# Side-chain requirements of a nanobody against a bacterial plasmid stabilization protein

Target, a bacterial plasmid stabilization protein: MRVLIFDKSFRRALKRCCKNRPKLQAKVLETLSQLEIDPFSPILKAHKLQGELQGLWSCSVEYDFRIVFYFQKLEDEEEEAIVLVDVDTHDEVY

Starting nanobody (VHH): QVQLVESGGGLVQAEGSLRLSCLVSGDTVFRFAVGWYRQAPGKQREFVARILFSGKTEYADSVRGRFTISKDNSKKTLYLQMGSLQPEDTAVYYCRLFLDGVYWGQGTQVTVSS

Structure prediction before any mutation:
């Protein structure tokens, strides 16, 4: 399994998007747990972003709601960590 | 502002037990991944055990079944219960926190005599 790193940008986005939305927050946390297990699970629909967002990945939380992340090698770890960058509607992350 | 302070190390006989503690200070949420690593003399630092974001635990093969990682969120403390200790477990043990970056404690020495 992979460790998650919560960049400050992601933590701000999570607080903003899930303010007074406990059901959405629960879905985001469930998606994070799945990323931890296997970021390439088909249920996540993870894919690489292109252009100015090259090097980043996107996965699905629910319809029109996505998490943006990248992989980073860490000292003393066999697997690359997942660095969480953003969470918002599809239009806000692209 | 995040600080990690390990304690509970010491000298123990082979087949003995120790419990290590790691106090996490600062304004942190104790849901992030946390773990224990160790470094024996002349060797690279190696993974021992961790609690992941979901609460799942992982162990190195060398300690599986002998060590148990746990945490107490109310005390902001991570634990490592070490049983059936062997001389090969002699090392400095470090706690590690994964937050917006990676944080290390200063370590606690564990010495297992034969």
């Amino acid at each position: 399994m992979r460790v998650l790193i919560f960049d400050k940008s992601f933590r701000r986005a999570l607080k903003r998007c899930c303010k007074n939305r406990p059901k959405l927050q629960a879905k985001v946390l469930e998606t994070l747990s799945q990323l931890e297990i296997d970021p390439f699970s088909p249920i996540l629909k993870a894919h690489k972003l292109q252009g100015e967002l090259q090097g980043l990945w996107s996965c699905s939380v629910e319809y029109d709601f996505r998490i943006v992340f990248y992989f980073q090698k860490l000292e003393d770890e066999e697997e690359e960590a997942i660095v969480l960058v953003d969470v918002d509607t599809h239009d806000e992350v692209y | 502002q995040v600080q990690l302070v390990e304690s509970g190390g010491g000298l123990v006989q082979a087949e003995g037990s120790l419990r290590l503690s790691c106090l996490v200070s600062g304004d942190t949420v104790f849901r992030f991944a946390v773990g224990w690593y160790r470094q024996a003399p002349g060797k690279q630092r190696e993974f021992v055990a961790r609690i992941l974001f979901s609460g799942k635990t992982e162990y190195a093969d060398s300690v599986r079944g002998r060590f148990t990682i746990s945490k107490d969120n109310s005390k902001k403390t991570l634990y490592l219960q070490m049983g059936s200790l062997q001389p090969e477990d002699t090392a400095v043990y470090y706690c590690r926190l994964f937050l917006d970056g990676v944080y290390w404690g200063q370590g606690t020495q564990v010495t297992v005599s034969s």

The site combined a target strand (L4, I5, F6), helical residues (K8, R11, L29 to I37), the N-terminus, and a loop running from L74 through the acidic E75, D76 and E77. The nanobody's CDR2 lay against the helical surface and N-terminus, CDR3 paired with the strand, and arginines faced the acidic loop.

Both chains are numbered sequentially, not by an antibody scheme, and all mutations were in the binder. Every structure and binding effect described here came from computation rather than experiment.

## 1. R31W

After R31W in CDR1, the predicted affinity was about the same. The arginine had only grazed target L29, whereas tryptophan packed against F6, L14 and L29. Binder F32 lost its own contact with F6, however, so one aromatic contact may simply have replaced another. The starting design remained the running best.

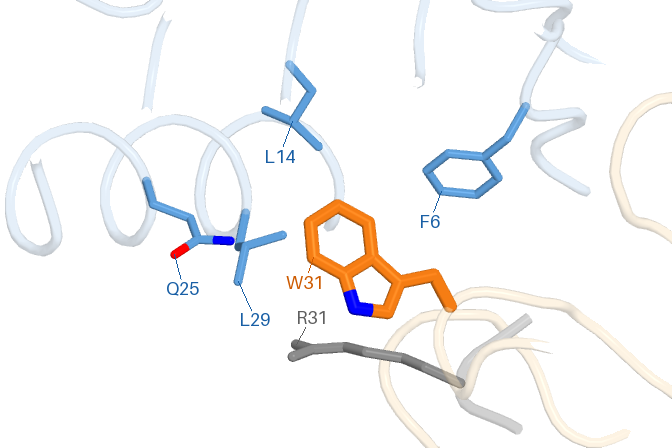
R31W beside target F6, L14, Q25 and L29, with the old side chain gray, the new one orange and target residues blue. Only one of the repeated predictions is pictured each time, with dashes for its possible hydrogen bonds; the text follows the consensus of the predictions, so the two can differ.

## 2. F98L

With F98L in CDR3, the binder was predicted to roughly match the running best, which stood. Leucine kept the contact with target V3 and exchanged L74 for I5, while binder R96 lost its hydrogen bond to the E75 backbone. A smaller hydrophobic group apparently served this nonpolar patch adequately.

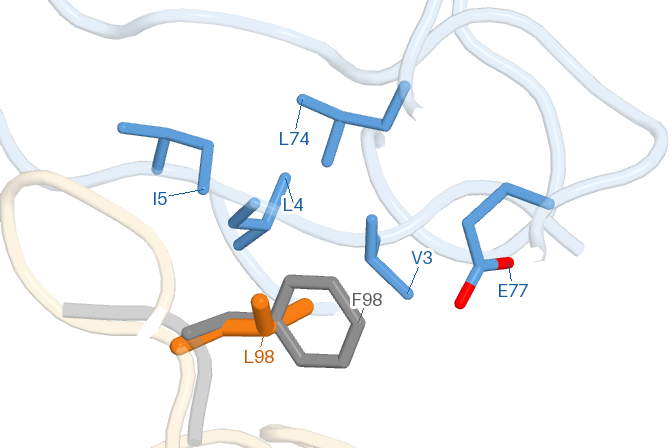
F98L with target V3, L4, I5, L74 and E77.

## 3. F53I

Judged against the running best, the F53I mutant's modelled hold was far looser. In CDR2, F53 had lain against target L4, F6, L29 and L32. Isoleucine gained packing on E36 but fell short of L29, and binder D100 left target K8. The shorter, branched side chain probably filled this hydrophobic pocket poorly.

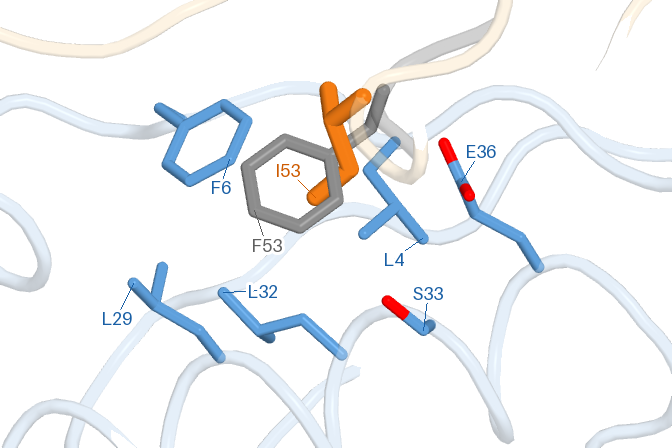
F53I with target L4, F6, L29, L32, S33 and E36.

## 4. F98N

After F98N, the computed affinity was much lower. Asparagine touched target V3 and I5, just as the tolerated leucine had, which suggested that the cost lay in placing a polar amide against hydrocarbon. Binder R96 gained packing on E77, but F53 lost target L29 and D100 lost K8.

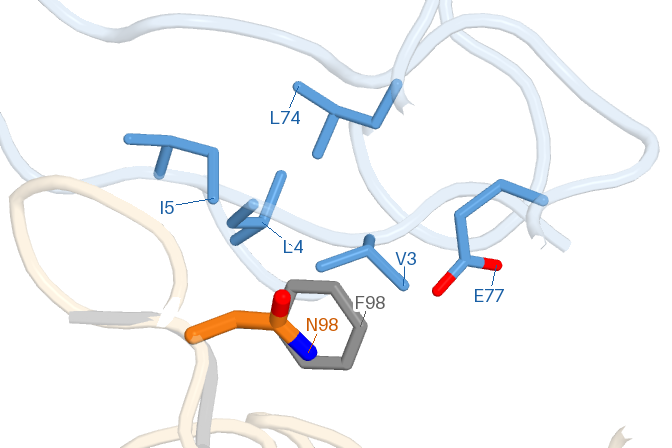
F98N with target V3, L4, I5, L74 and E77.

## 5. R31L and F32K

With R31L and F32K in place, the binder was predicted to underperform the running best. Neither new CDR1 residue held a steady contact. Since R31 had scarcely reached target L29, losing the F32 ring from target F6 was the likelier cause, although the two mutations were not separated.

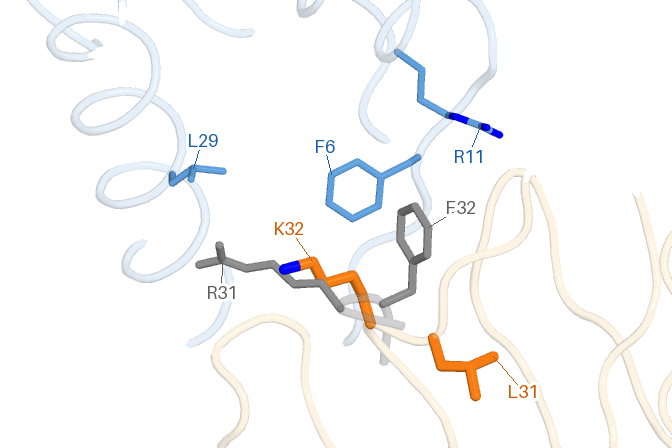
R31L and F32K with target F6, R11 and L29.

## 6. L99M

Judged against the running best, the L99M mutant's predicted hold was firmer, and it became the new running best. This CDR3 position made a main-chain hydrogen bond with target F6 both before and after. The one added contact, framework Y37 packing against target E77, lay elsewhere and did not clearly explain the gain.

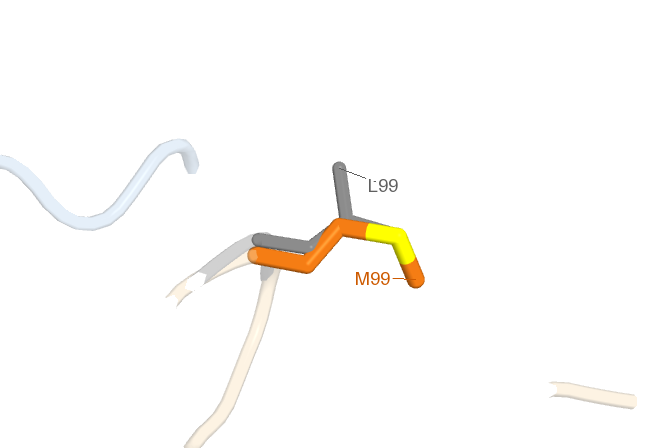
L99M, with no target residue near enough to be drawn.

## 7. K56R

After K56R in CDR2, the predicted affinity was essentially unchanged, and the mutation was not kept. Both long, basic side chains rested on target M1, consistent with a contact that either could supply. Framework R45 lost its packing against target D76 without evident cost.

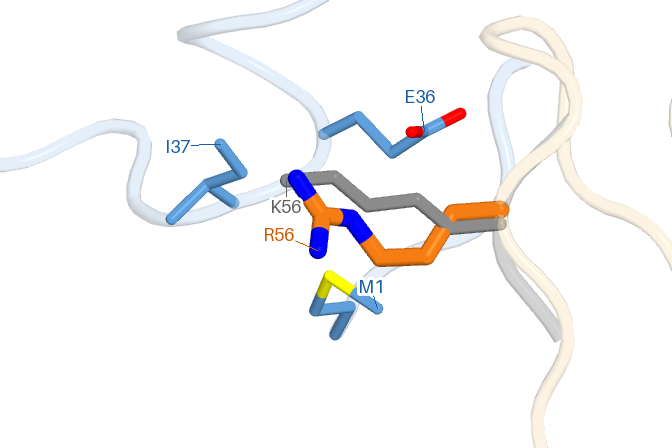
K56R with target M1, E36 and I37.

## 8. A33L and E58Y

With A33L and E58Y in place, the binder was predicted to fall far below the running best. A33 in CDR1 had packed against target V3, and E58 in CDR2 had touched M1 and hydrogen-bonded to its backbone. The mutant could not be placed reliably on the target, so crowding by either larger residue remained a conjecture.

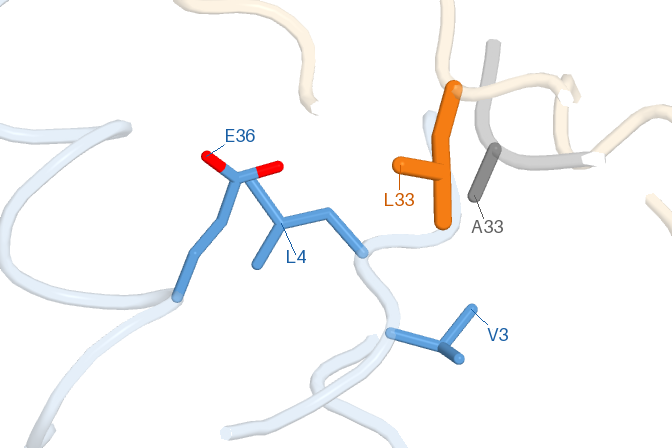
A33L with target V3, L4 and E36.

## 9. D100Q

Judged against the running best, the D100Q mutant's computed hold was looser. The CDR3 aspartate had formed a salt bridge with target R11. Glutamine hydrogen-bonded to R11 and packed on D7, and binder F32 also reached R11, but these neutral contacts apparently could not replace a charge pair.

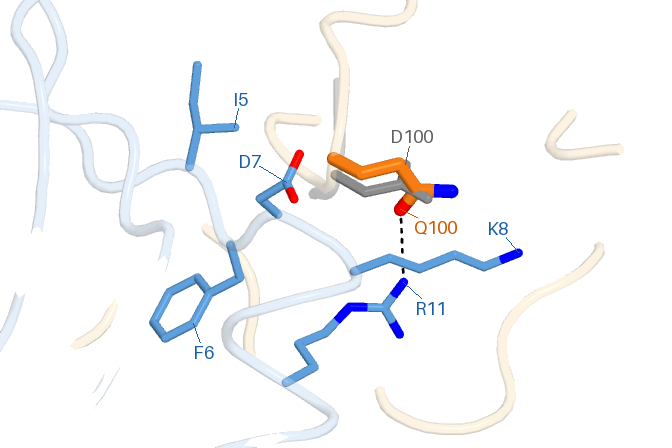
D100Q with target I5, F6, D7, K8 and R11.

## 10. F53Y

After F53Y, the predicted affinity was about the same, and phenylalanine was retained. Tyrosine preserved packing against target L4, F6 and L32, added S33, and traded packing on L29 for a hydrogen bond to its backbone. The pocket seemed to accept a hydroxyl provided the aromatic ring remained.

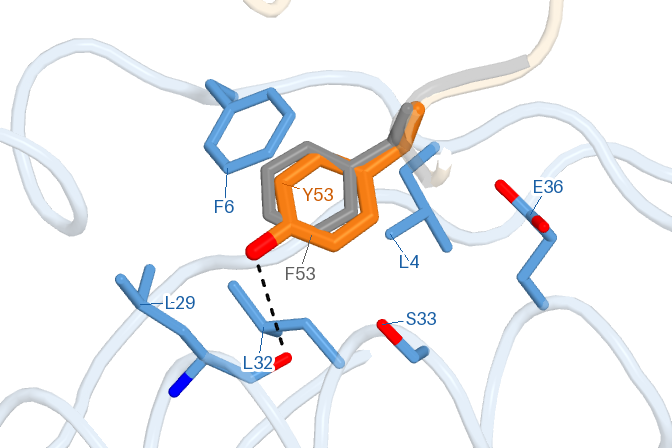
F53Y with target L4, F6, L29, L32, S33 and E36.

## 11. R50H

With R50H in CDR2, the binder was predicted to underperform the running best by a wide margin. Arginine had packed against target V3 and formed a salt bridge with E77. Histidine, shorter and largely uncharged, did neither, and in a shifted pose it merely brushed L29. Binder L52 also left V3. R50 therefore probably helped to fix the binding orientation.

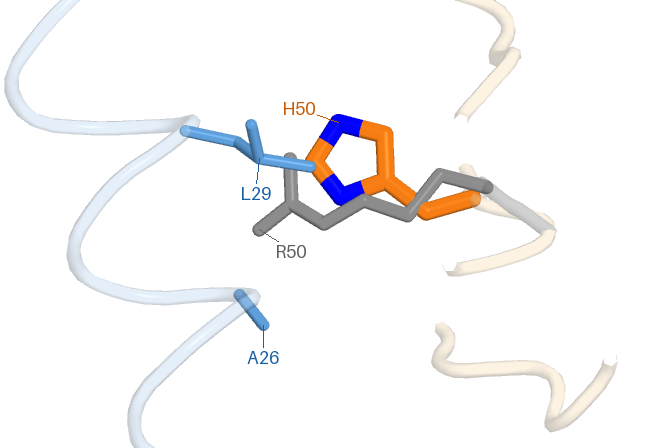
R50H with target A26 and L29, the old binder superimposed on the new pose.

## 12. F98N with M99 present

Judged against the running best, which now carried M99, the F98N mutant's modelled hold was again far looser. Asparagine once more exchanged target L74 for I5 while keeping V3. The surrounding changes differed this time, with binder Y37, R45 and L52 losing packing, which pointed to the polar side chain as the common cause.

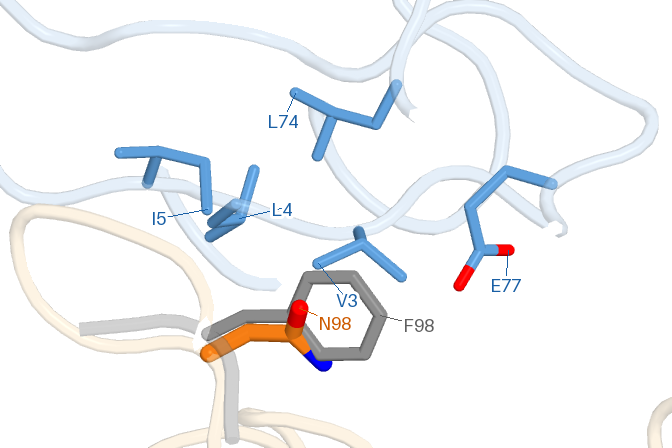
F98N with target V3, L4, I5, L74 and E77.

## 13. L52F and S54V

After L52F and S54V in CDR2, the computed affinity was lower. Phenylalanine added target R2 to leucine's contacts with M1, V3 and E36. Valine packed on S33 and kept the backbone hydrogen bond to E36, but lacked serine's hydroxyl for the side-chain bond. Binder E58 also released M1. Either loss could have mattered, and neither mutation was tested alone.

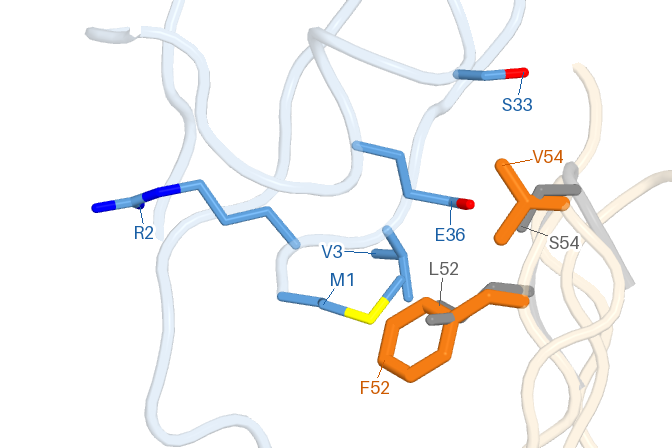
L52F and S54V with target M1, R2, V3, S33 and E36.

## 14. F53I with M99 present

With F53I in place, the binder was again predicted to underperform the running best, though less severely than before. Isoleucine still missed target L29, and binder L52 lost V3. The backbone hydrogen bond to E36 survived, suggesting that it could not make up for the missing ring.

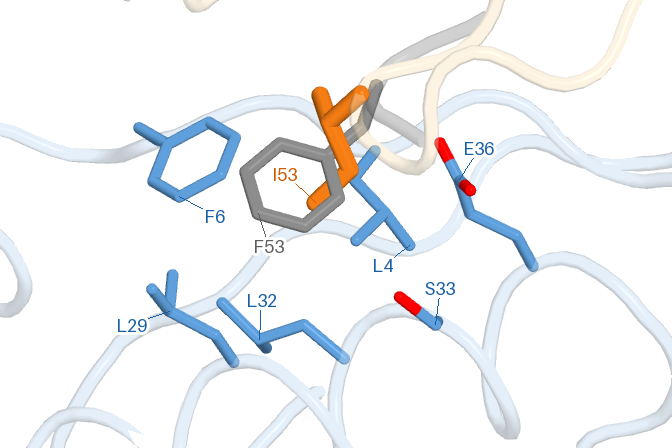
F53I with target L4, F6, L29, L32, S33 and E36.

## 15. R31K and G101P

Judged against the running best, the predicted hold of the R31K and G101P mutant was looser. The original residues' faint contacts with target L29 and I5 disappeared. Binder M99 also lost its main-chain bond to F6, and D100 approached the like-charged target D7. Proline may have distorted CDR3 by restricting its backbone, although its effect was not isolated.

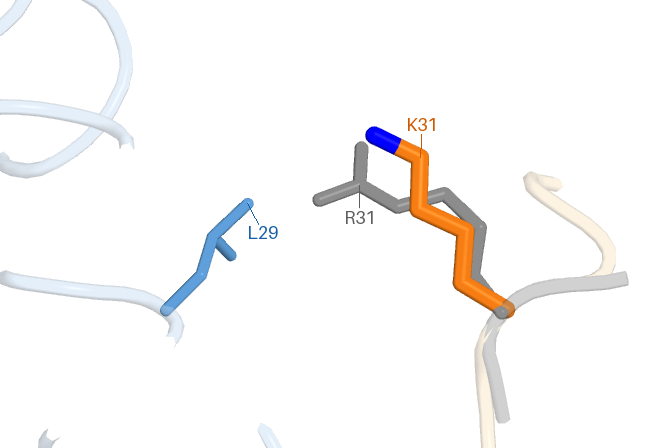
R31K with target L29.

## 16. L52Y and M99S

After L52Y and M99S, the predicted affinity was higher, and this mutant became the running best. Tyrosine added target R2 to the M1, V3 and E36 contacts, while serine preserved the main-chain bond to F6. Binder F32, V102 and W104 gained packing on R11, I5 and D76, respectively, whereas Y37, R45 and E58 lost contacts. Broader coverage of the N-terminus may have helped, but F52 had reached the same residues in a poorer mutant, and neither mutation could be credited alone.

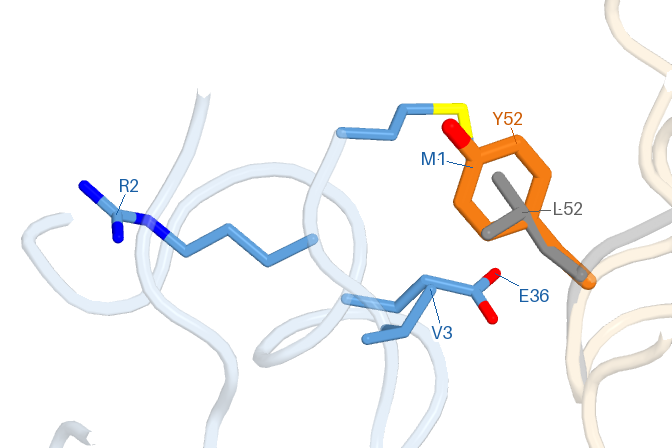
L52Y with target M1, R2, V3 and E36.

## 17. V102W

With V102W in CDR3, the binder was predicted to perform about as well as the running best, which stood. Tryptophan kept valine's contacts with target I5 and L74 and extended to Q72, while binder Y37 and F98 gained packing. The position evidently had room, but the extra contact brought no clear benefit.

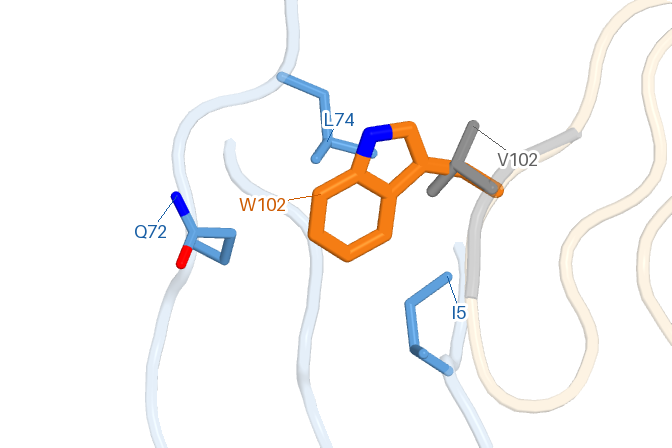
V102W with target I5, Q72 and L74.

## 18. F32W and A33R

Judged against the running best, the modelled hold of the F32W and A33R mutant was far looser. Tryptophan lost phenylalanine's packing on target F6 and R11. Arginine gave up alanine's V3 contact, instead touching F6 and hydrogen-bonding to the L4 backbone. Binder F53, V102 and W104 also lost contacts, so the combined bulk in CDR1 may have disturbed the wider fit.

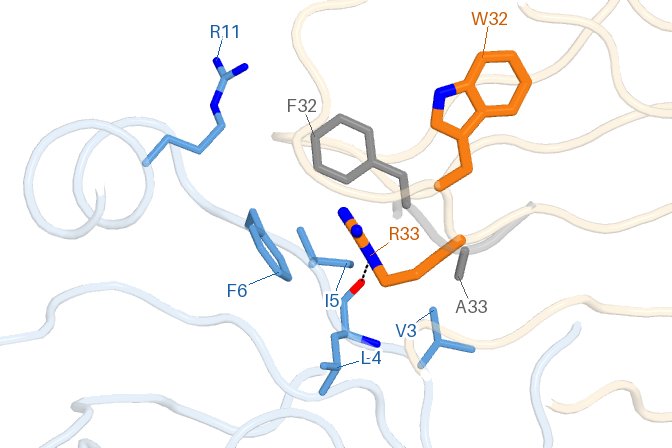
F32W and A33R with target V3, L4, I5, F6 and R11.

## 19. F53S

After F53S, the computed affinity was lower. Serine added a side-chain hydrogen bond to target E36 and still touched F6, but gave up L4, L29, L32 and S33. The new polar bond apparently could not compensate for a largely vacated hydrophobic pocket.

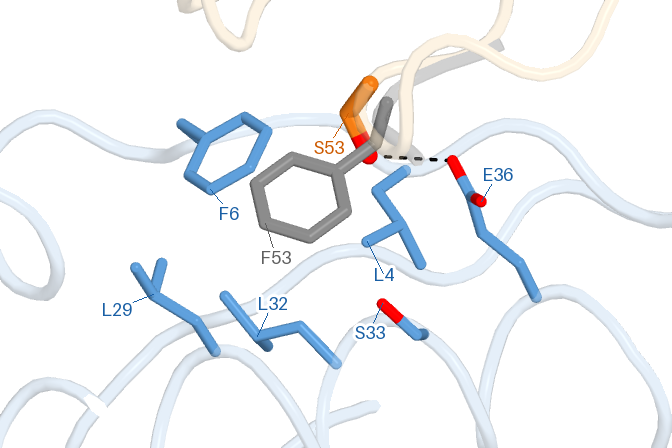
F53S with target L4, F6, L29, L32, S33 and E36.

## The final design and what the target favored

The overall best was mutant 16, which differed from the start by L52Y and L99S, the latter reached through methionine. It had a confidently modelled interface and was predicted to bind better than the starting nanobody.

Final sequence: QVQLVESGGGLVQAEGSLRLSCLVSGDTVFRFAVGWYRQAPGKQREFVARIYFSGKTEYADSVRGRFTISKDNSKKTLYLQMGSLQPEDTAVYYCRLFSDGVYWGQGTQVTVSS

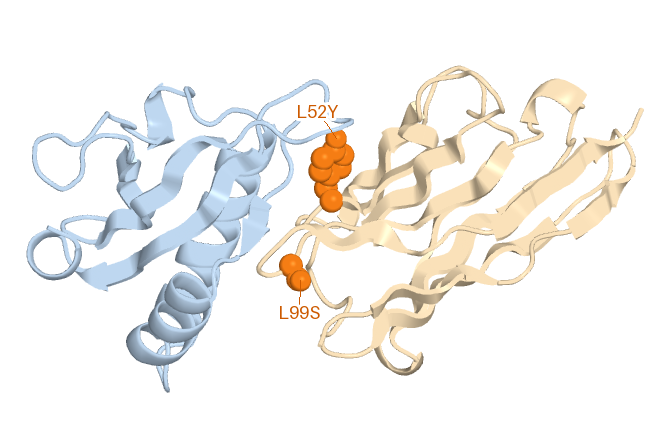
The final complex, with the target pale blue, the binder pale orange and the side chains that differ from the start as orange spheres.

The predictions favored an aromatic ring at binder position 53, phenylalanine or tyrosine, in the pocket formed by target L4, F6, L29 and L32. They favored a hydrophobic residue at 98 against target V3, arginine at 50 for E77, and aspartate at 100 near the basic K8 and R11. In the final model, binder D100 paired with K8 and D27 with R11, while R45 and R96, never mutated, paired with D76 and E77.

Position 99 bonded to the target strand through its backbone and accepted varied side chains, with serine there and tyrosine at 52 the best combination found. Positions 31, 56 and 102 tolerated the single substitutions tried, without gain.

The predictions argued against isoleucine or serine at 53, asparagine at 98, histidine at 50 and loss of the charge at 100. Less certainly, because the evidence came from paired mutations, they favored keeping F32 against target F6, a small residue at 33, the S54 hydroxyl for target E36, and glycine rather than proline at 101.